# Fitting a minibinder to a sugar-phosphate isomerase

How does a small protein grip a surface where oily side chains lie among charges of both signs? This site, on an RpiB/LacA/LacB family sugar-phosphate isomerase from Mycoplasmoides, mixes aromatic rings with arginines, glutamates and exposed backbone. A binder has to cover the nonpolar patches without stranding polar groups that water would otherwise satisfy.

Every structure and every verdict on binding here comes from computation rather than experiment.

The target sequence is: MNQIKVKKIYLGADHAGFGQKEYMKRFLNEINCSFEDLGTDSFAAYDYPDIAEKVCLKVQNDPDSYGLIICGSGVGVTIAANKFRGIRAALVDRKDLAYYAVAHDKANVLCLSSRFTSFIENTEITQTFLTTEFEAGRHCARIEKIEKLEEKNGK

The 87-residue starting binder is: MKKIKNMYYKGKKDKFYNEDGEEVTFELLKKSGILDLLKGKKAENLLDEVKKEVKKKSKKDQNVPVQLVVREDGKVEIRLAVAEKEN

The predicted pose of the binder on its target:
């Protein structure tokens, strides 16, 4: 089993991602990864910006955590998550993109599609995301530029 | 181009529902295009096969999230979001 590089996962989904989230919880338990399930808890309609907010607030206040958010396409929740200071959310539909999201871009929130990516594919993407380390080096300067963009536009 | 259908089995109703709250029937699956890669009886029997799999792996009246994948080669994958039973 590959080594998990984070302390805790804050897990969320809207109604479209609910089934995928429940499947994901089995996988996370199987690999002994700590997580907190922030909802939703059914197929009843649930607005994706609300789940993005719940997850991102937790990640903002827990520096060694990741967020994991699942919705229909993943696009809207990714847009919403990236409005939060210090959040670098990545919409990922391939395992190799999960690697680069962490290794080069220091992503701290993984966004997944339940509609376009299967249960199995999303567990593989998640495993890569959780076991990849940020490479640092030349990538640090680019992360600093992203942080400065937030500062300029957020305050 | 594979086709994915997320469904929710409501055990007390013995029926499947989609993310919009609609009952998933053969006609809804046909309309969605997921059956386009399947032939005849395999397409007509798909929901019954999914229900059989759910009942084999779940408790009575249990609500079960289900993902159905139909691959381009016509293979069908059924995934359930339930804990696996221990041997």
């Amino acid at each position: 089993m590959n080594q998990i590089k984070v302390k805790k996962i804050y897990l969320g989904a809207d109604h479209a991602g609910f089934g995928q989230k429940e499947y994901m919880k089995r996988f996370l338990n199987e690999i002994n990864c700590s997580f907190e399930d922030l909802g939703t808890d059914s197929f009843a309609a649930y607005d994706y910006p609300d789940i993005a907010e719940k997850v991102c607030l937790k990640v903002q206040n827990d520096p060694d955590s990741y967020g994991l958010i699942i919705c229909g396409s993943g696009v809207g929740v990714t847009i919403a998550a990236n409005k939060f200071r210090g959040i670098r959310a990545a919409l990922v539909d391939r395992k190799d993109l999960a690697y680069y999201a962490v290794a080069h871009d220091k992503a701290n929130v993984l966004c997944l599609s339940s509609r376009f990516t299967s249960f199995i594919e999303n567990t593989e993407i998640t495993q890569t995301f959780l076991t990849t380390e940020f490479e640092a080096g030349r990538h640090c300067a680019r992360i600093e530029k992203i942080e400065k963009l937030e500062e300029k536009n957020g305050k | 181009m594979k086709k994915i259908k997320n469904m929710y089995y409501k055990g007390k109703k013995d029926k499947f529902y989609n993310e919009d709250g609609e009952e998933v029937t053969f006609e809804l699956l046909k309309k969605s295009g997921i059956l386009d890669l399947l032939k005849g009886k395999k397409a007509e029997n798909l929901l019954d096969e999914v229900k059989k799999e759910v009942k084999k792996k779940s408790k009575k009246d249990q609500n079960v999230p289900v993902q159905l994948v139909v691959r381009e080669d016509g293979k069908v994958e059924i995934r359930l979001a339930v804990a696996e039973k221990e041997n």

The binder's first strand runs past the target's loop from Ser114 to Ser118, with binder Asn6 hydrogen bonding to the Ser114 backbone and binder Lys2 pairing with nearby target Glu121. Its third and fourth strands and the following loop meet helical target residues, including Phe18, Tyr23, Arg26 and Phe119. All replacements are in the binder, and each variant is built on and compared with the current lead, initially the starting design.

## 1. Positions 65 and 81

With glutamate in place of Pro65 and leucine in place of Ala81, is predicted binding tightened or loosened? Greatly loosened, by the look of it, and the model finds no reliable binding arrangement.

In the lead, Pro65 rests against target Phe18 and Gly19, and Ala81 against target Glu22 and Tyr23. Glutamate brings charge to a nonpolar patch, while leucine needs more room than alanine. Either could be responsible.

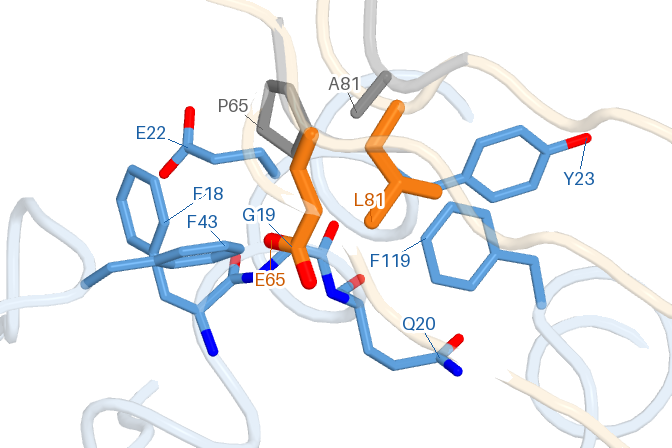
Leucine for Ala81 and glutamate for Pro65, laid onto the earlier pose near target Phe18, Gly19, Glu22 and Tyr23, with old side chains gray, new ones orange and target residues blue. In every panel, a dashed line is a polar contact in that particular model; some don't hold up in repeat predictions, and the text doesn't count them.

## 2. Positions 65 and 84

Is the binder predicted to bind better with glutamate in place of Pro65 and glutamine in place of Glu84? No, far worse, with no dependable pose.

Neutral glutamine cannot keep Glu84's salt bridge to target Arg26. Still, glutamate at 65 is common to both variants so far, which casts suspicion on it.

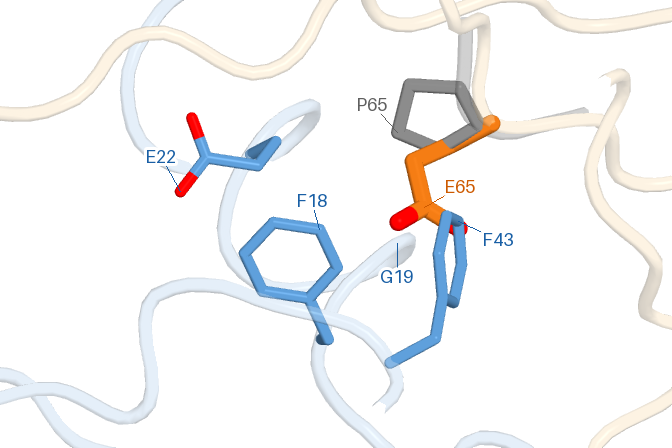
Glutamate in place of Pro65, with target Phe18, Gly19, Glu22 and Phe43.

## 3. Positions 4 and 18

Say we put phenylalanine in place of Ile4 and methionine in place of Asn18. Is the prediction a gain, a loss or no real change? A large loss, leaving the binder's placement uncertain.

Ile4 lies along target Phe116, Thr117 and Ser118, whereas Asn18 only grazes target Phe43. A rigid ring may fit that loop less well than a compact branched chain, though the methionine cannot be cleared.

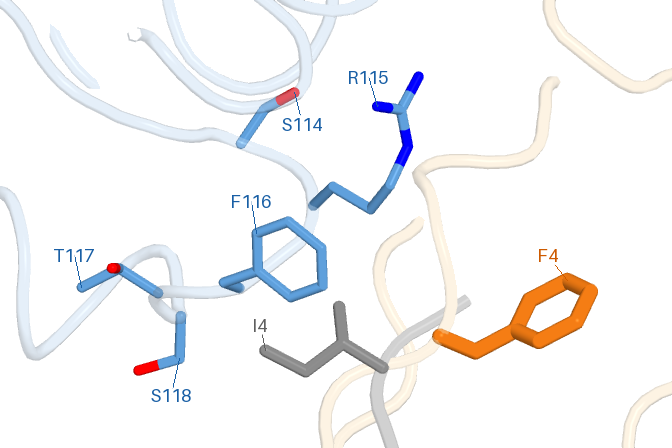
Phenylalanine in place of Ile4, laid onto the earlier pose beside target Ser114 through Ser118.

## 4. Positions 65 and 81

Do valine in place of Pro65 and serine in place of Ala81 weaken or strengthen the modelled association? They weaken it sharply, and no convincing complex forms.

Valine is uncharged, so charge cannot explain every setback involving position 65. Proline's compact ring may particularly suit target Phe18 and Gly19. Alternatively, serine's hydroxyl may sit poorly where alanine's methyl meets target Glu22 and Tyr23.

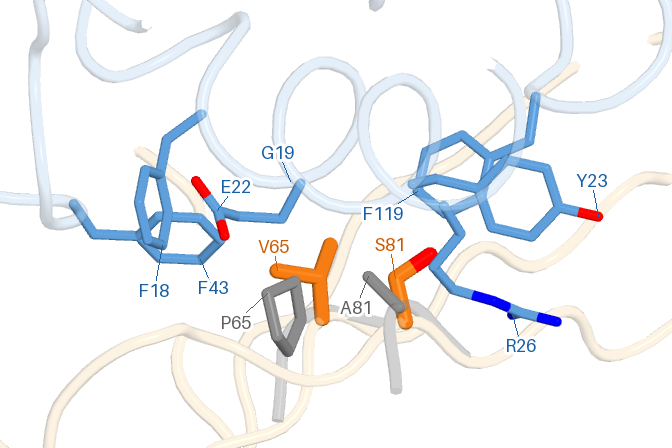
Serine for Ala81 and valine for Pro65, laid onto the earlier pose near target Phe18, Gly19, Glu22 and Tyr23.

## 5. Positions 19 and 67

With isoleucine in place of Glu19 and leucine in place of Gln67, is the binder expected to hold the target less well? Yes, the predicted binding is much weaker, without a trustworthy pose.

In the lead, Glu19 forms a salt bridge with target Arg115. Gln67 lies against target Ser118 and Phe119 and hydrogen bonds to the latter's backbone. Hydrocarbon side chains can make neither polar link, and leucine might cover a backbone group without giving it a partner.

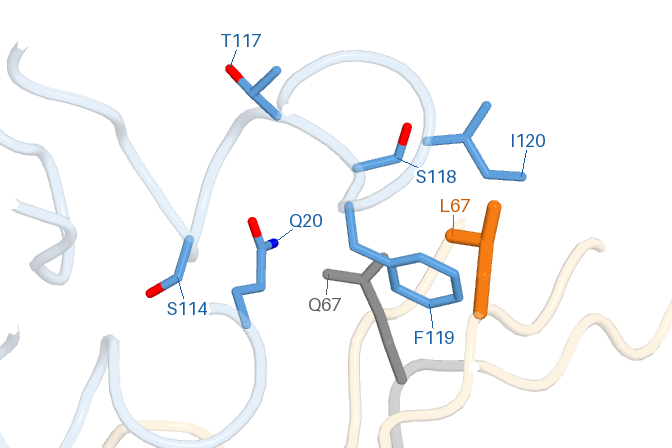
Leucine in place of Gln67, with target Ser114, Ser118, Phe119 and Ile120.

## 6. Positions 67 and 82

Suppose we are weighing an order for aspartate in place of Gln67 and glutamine in place of Val82. Is this variant predicted to bind better or worse? Far worse, and its position on the target is unresolved.

Aspartate is shorter than glutamine, charged, and has no side-chain hydrogen bond donor, so it may miss the target's Phe119 backbone. Val82 bonds to target Arg26 through its own backbone, which glutamine could in principle also do. That makes position 67 the likelier cause.

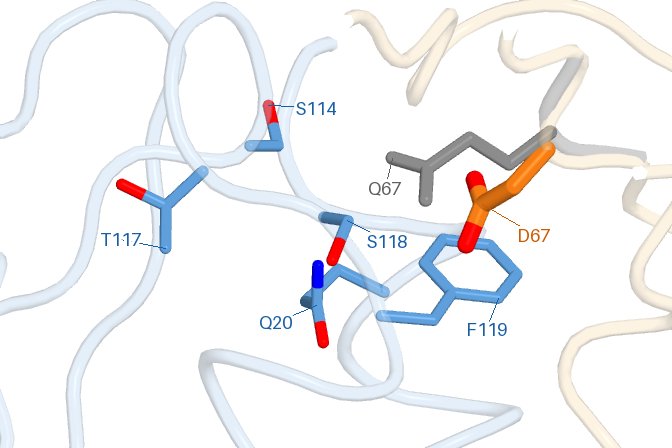
Aspartate in place of Gln67, laid onto the earlier pose near target Ser114, Ser118 and Phe119.

## 7. Positions 8, 19 and 84

With histidine in place of Tyr8, glutamine in place of Glu19 and aspartate in place of Glu84, is predicted binding tightened or loosened? Seemingly neither, so the starting design remains the lead.

Tyr8 touches target Phe18 and Phe43, but histidine keeps only Phe43, and binder Pro65 also slips off Phe18. Gln19 trades the salt bridge with target Arg115 for contact with target Ala16, while the shorter Asp84 scarcely reaches target Arg26. Both salt bridges appear dispensable, perhaps because water competes well for exposed charges.

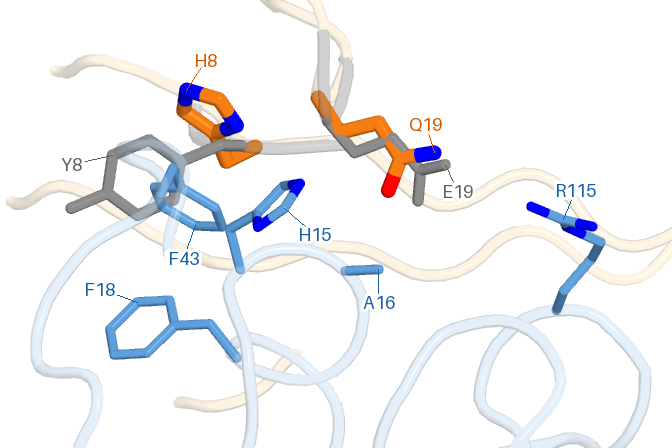
Glutamine for Glu19 and histidine for Tyr8, with target Ala16, Phe18, Phe43 and Arg115.

## 8. Positions 8 and 82

Is the binder predicted to bind better with leucine in place of Tyr8 and glutamine in place of Val82? Yes, better, and this variant becomes the current lead.

Leu8 keeps the contact with target Phe43 but gives up Phe18. Gln82 loses valine's backbone bond to target Arg26 and finds no lasting partner. These contacts do not explain the gain. Since glutamine at 82 is tolerated here, however, aspartate at 67 looks more responsible for variant 6.

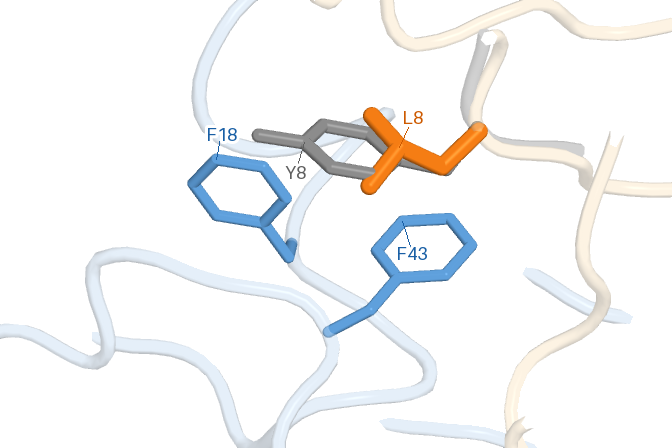
Leucine in place of Tyr8, with target Phe18 and Phe43.

## 9. Positions 65 and 80

Say we introduce aspartate in place of Pro65 and tyrosine in place of Leu80. Should we expect gain, loss or no real change? A heavy loss, with no credible docking.

Once more the proline against target Phe18 and Gly19 is gone, and an acid is a poor chemical match there. Leu80 bonds to target Arg26 through its backbone, which a bulky tyrosine could also displace.

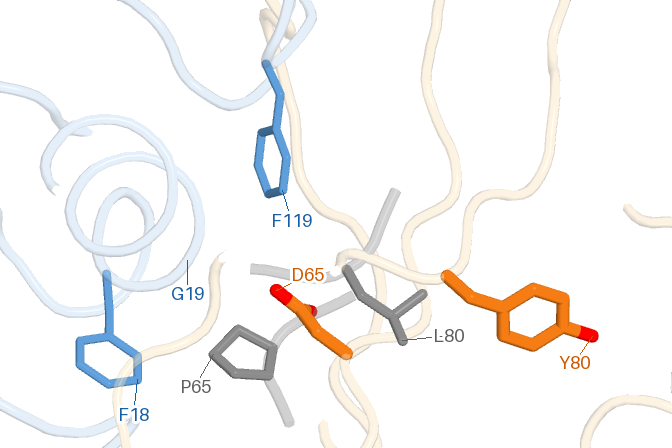
Aspartate for Pro65 and tyrosine for Leu80, laid onto the earlier pose near target Phe18, Gly19 and Phe119.

## 10. Positions 8 and 18

Do phenylalanine in place of Leu8 and isoleucine in place of Asn18 weaken or strengthen the predicted association? They weaken it severely, and the model settles on no clear pose.

In the lead, Leu8 sits against target Phe43, which Asn18 just brushes. Ring size is an unconvincing explanation, since tyrosine and histidine both fit at 8. As in variant 3, Asn18 gives way to a nonpolar residue, so it may help shape its binder loop.

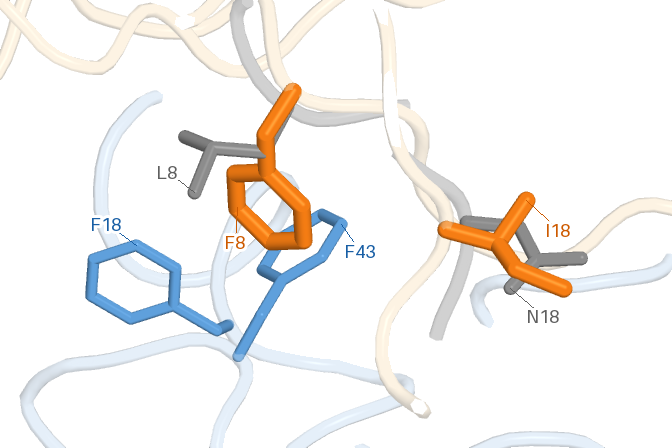
Phenylalanine for Leu8 and isoleucine for Asn18, laid onto the earlier pose near target Phe18 and Phe43.

## 11. Positions 19 and 79

With valine in place of Glu19 and leucine in place of Arg79, is the binder expected to hold the target less well? No, the predicted binding is better, and both replacements enter the current lead.

Val19 gives up the salt bridge to target Arg115, keeps glutamate's contact with target Ala16 and adds Phe43. Leu79 covers target Phe119 and Ile120 as arginine did, but without a charge. Both plausibly suit these nonpolar patches better, even though binder Leu80 loses its backbone bond to target Arg26. Valine's similarity to isoleucine also shifts suspicion in variant 5 toward position 67.

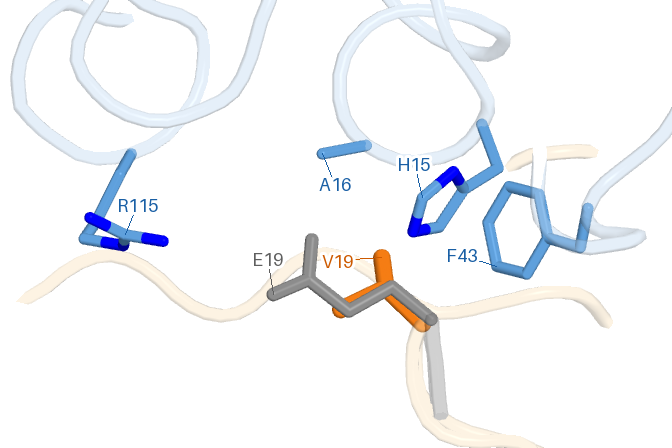
Valine in place of Glu19, with target His15, Ala16, Phe43 and Arg115.

## 12. Positions 43, 63 and 83

Before ordering serine in place of Ala43, aspartate in place of Asn63 and glutamate in place of Ala83, should we expect better or worse binding? Neither; the prediction is about the same, and the lead stands.

Binder positions 43 and 63 make no lasting target contact before or after. Where Ala83 skims target Glu22, Glu83 lies against target Arg26 and forms a salt bridge, and the backbones of binder Leu80 and Ala81 also bond to that arginine. Added contacts need not improve the prediction.

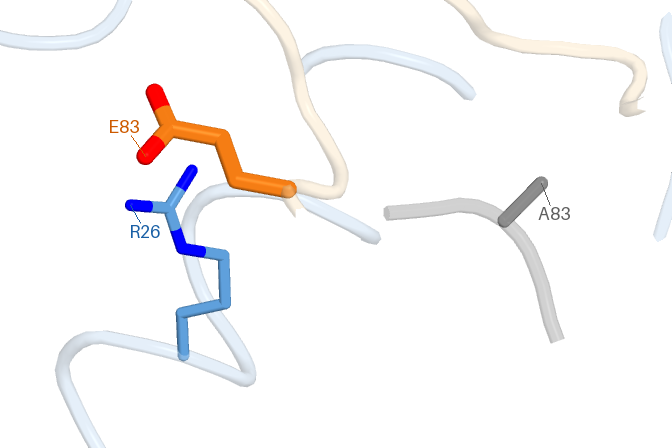
Glutamate in place of Ala83 beside target Arg26, with the old binder laid onto the new pose.

## 13. Positions 4 and 85

With tyrosine in place of Ile4 and arginine in place of Lys85, is modelled binding tightened or loosened? Much loosened, it appears, and no firm pose emerges.

Lys85 has no regular target partner, and arginine preserves its charge. The likelier problem, echoing variant 3, is an aromatic ring where isoleucine nestles against target Phe116, Thr117 and Ser118.

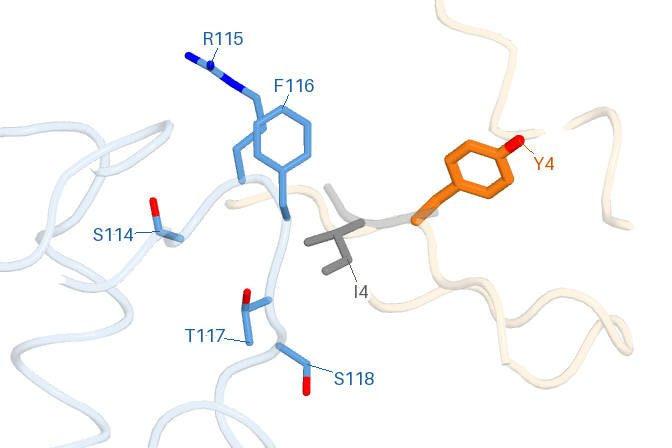
Tyrosine in place of Ile4, laid onto the earlier pose beside target Ser114 through Ser118.

## 14. Positions 5, 16 and 83

Is the binder predicted to bind better with leucine in place of Lys5, leucine in place of Phe16 and glutamate in place of Ala83? Yes, better, and the current lead takes all three.

Binder positions 5 and 16, on the first two strands, hold no steady target contact in either form. Position 83 moves from faint contact with target Glu22 to faint contact with Arg26. Elsewhere, binder Arg71 gains a salt bridge to target Glu121, and the Leu80 and Ala81 backbones bond to target Arg26. Glutamate at 83 brought no net gain in variant 12, so the leucines may help indirectly by adjusting the strands.

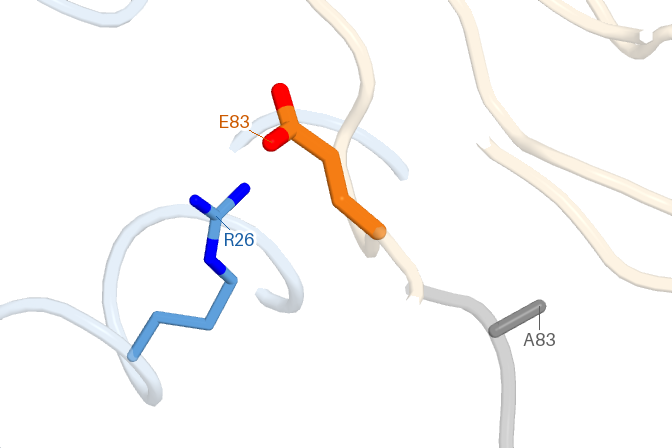
Glutamate in place of Ala83 near target Arg26, with the old binder laid onto the new pose.

## 15. Positions 71 and 80

Say we put serine in place of Arg71 and glutamate in place of Leu80. Is the prediction a gain, a loss or no real change? A loss, so the lead is kept.

Short, neutral serine loses the salt bridge to target Glu121. Glu80 only brushes target Tyr23 and Arg26, and the backbone bonds from positions 80 and 81 to that arginine disappear. Binder Pro65 gains contact with target Glu22, apparently too little to compensate. Either replacement could account for the decline.

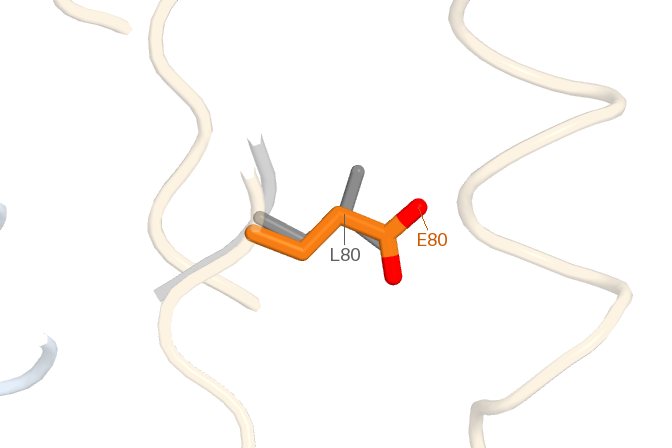
Glutamate in place of Leu80, with no target residue close enough to be drawn.

## 16. Positions 4, 8 and 81

Do valine in place of Ile4, alanine in place of Leu8 and leucine in place of Ala81 weaken or strengthen the computed association? They weaken it greatly, leaving no reliable complex.

The smaller side chains may underfill Ile4's place along target Arg115 through Ser118 and Leu8's place on target Phe43. Leucine at 81, also present in variant 1, may crowd target Glu22 and Tyr23 and disturb the backbone bond to Arg26. These effects cannot be separated.

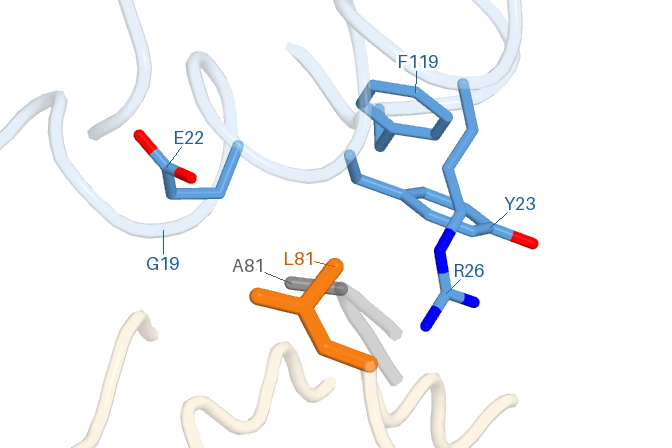
Leucine in place of Ala81, with target Gly19, Glu22, Tyr23, Arg26 and Phe119.

## What this target wants

The best design overall is variant 14, which also carries the replacements from variants 8 and 11. It is predicted to bind far better than the starting design, with a confidently modelled interface.

Its sequence is: MKKILNMLYKGKKDKLYNVDGEEVTFELLKKSGILDLLKGKKAENLLDEVKKEVKKKSKKDQNVPVQLVVREDGKVEILLAQEEKEN

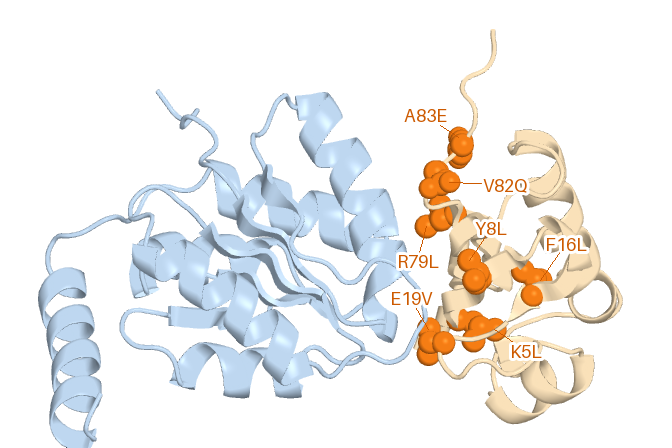
The whole final complex, with the target pale blue, the binder pale orange and side chains that differ from the start as orange spheres.

The predictions favor compact nonpolar side chains on the target's oily patches: binder Leu8 and Val19 on target Phe43, and binder Leu79 on target Phe119 and Ile120. They also favor keeping binder Ile4 along the target's Arg115 to Ser118 loop, Pro65 on target Phe18 and Gly19, and the small Ala81 against target Glu22 and Tyr23.

The favored polar contacts often involve backbone. Binder Asn6 bonds to the main chain of target Ser114, Gln67 to that of Ser114 and Phe119, and Lys2 to that of Phe116, while the binder's own backbone at 80 and 81 engages target Arg26. Binder Lys2 and Arg71 supply positive charge for target Glu121, whereas salt bridges to the target's arginines appear optional.

The predictions argue against rings at binder position 4, acids or valine at 65, losing the amide at 67, leucine or serine at 81, and possibly nonpolar residues at 18. Because every variant combines replacements, each of these preferences remains an inference.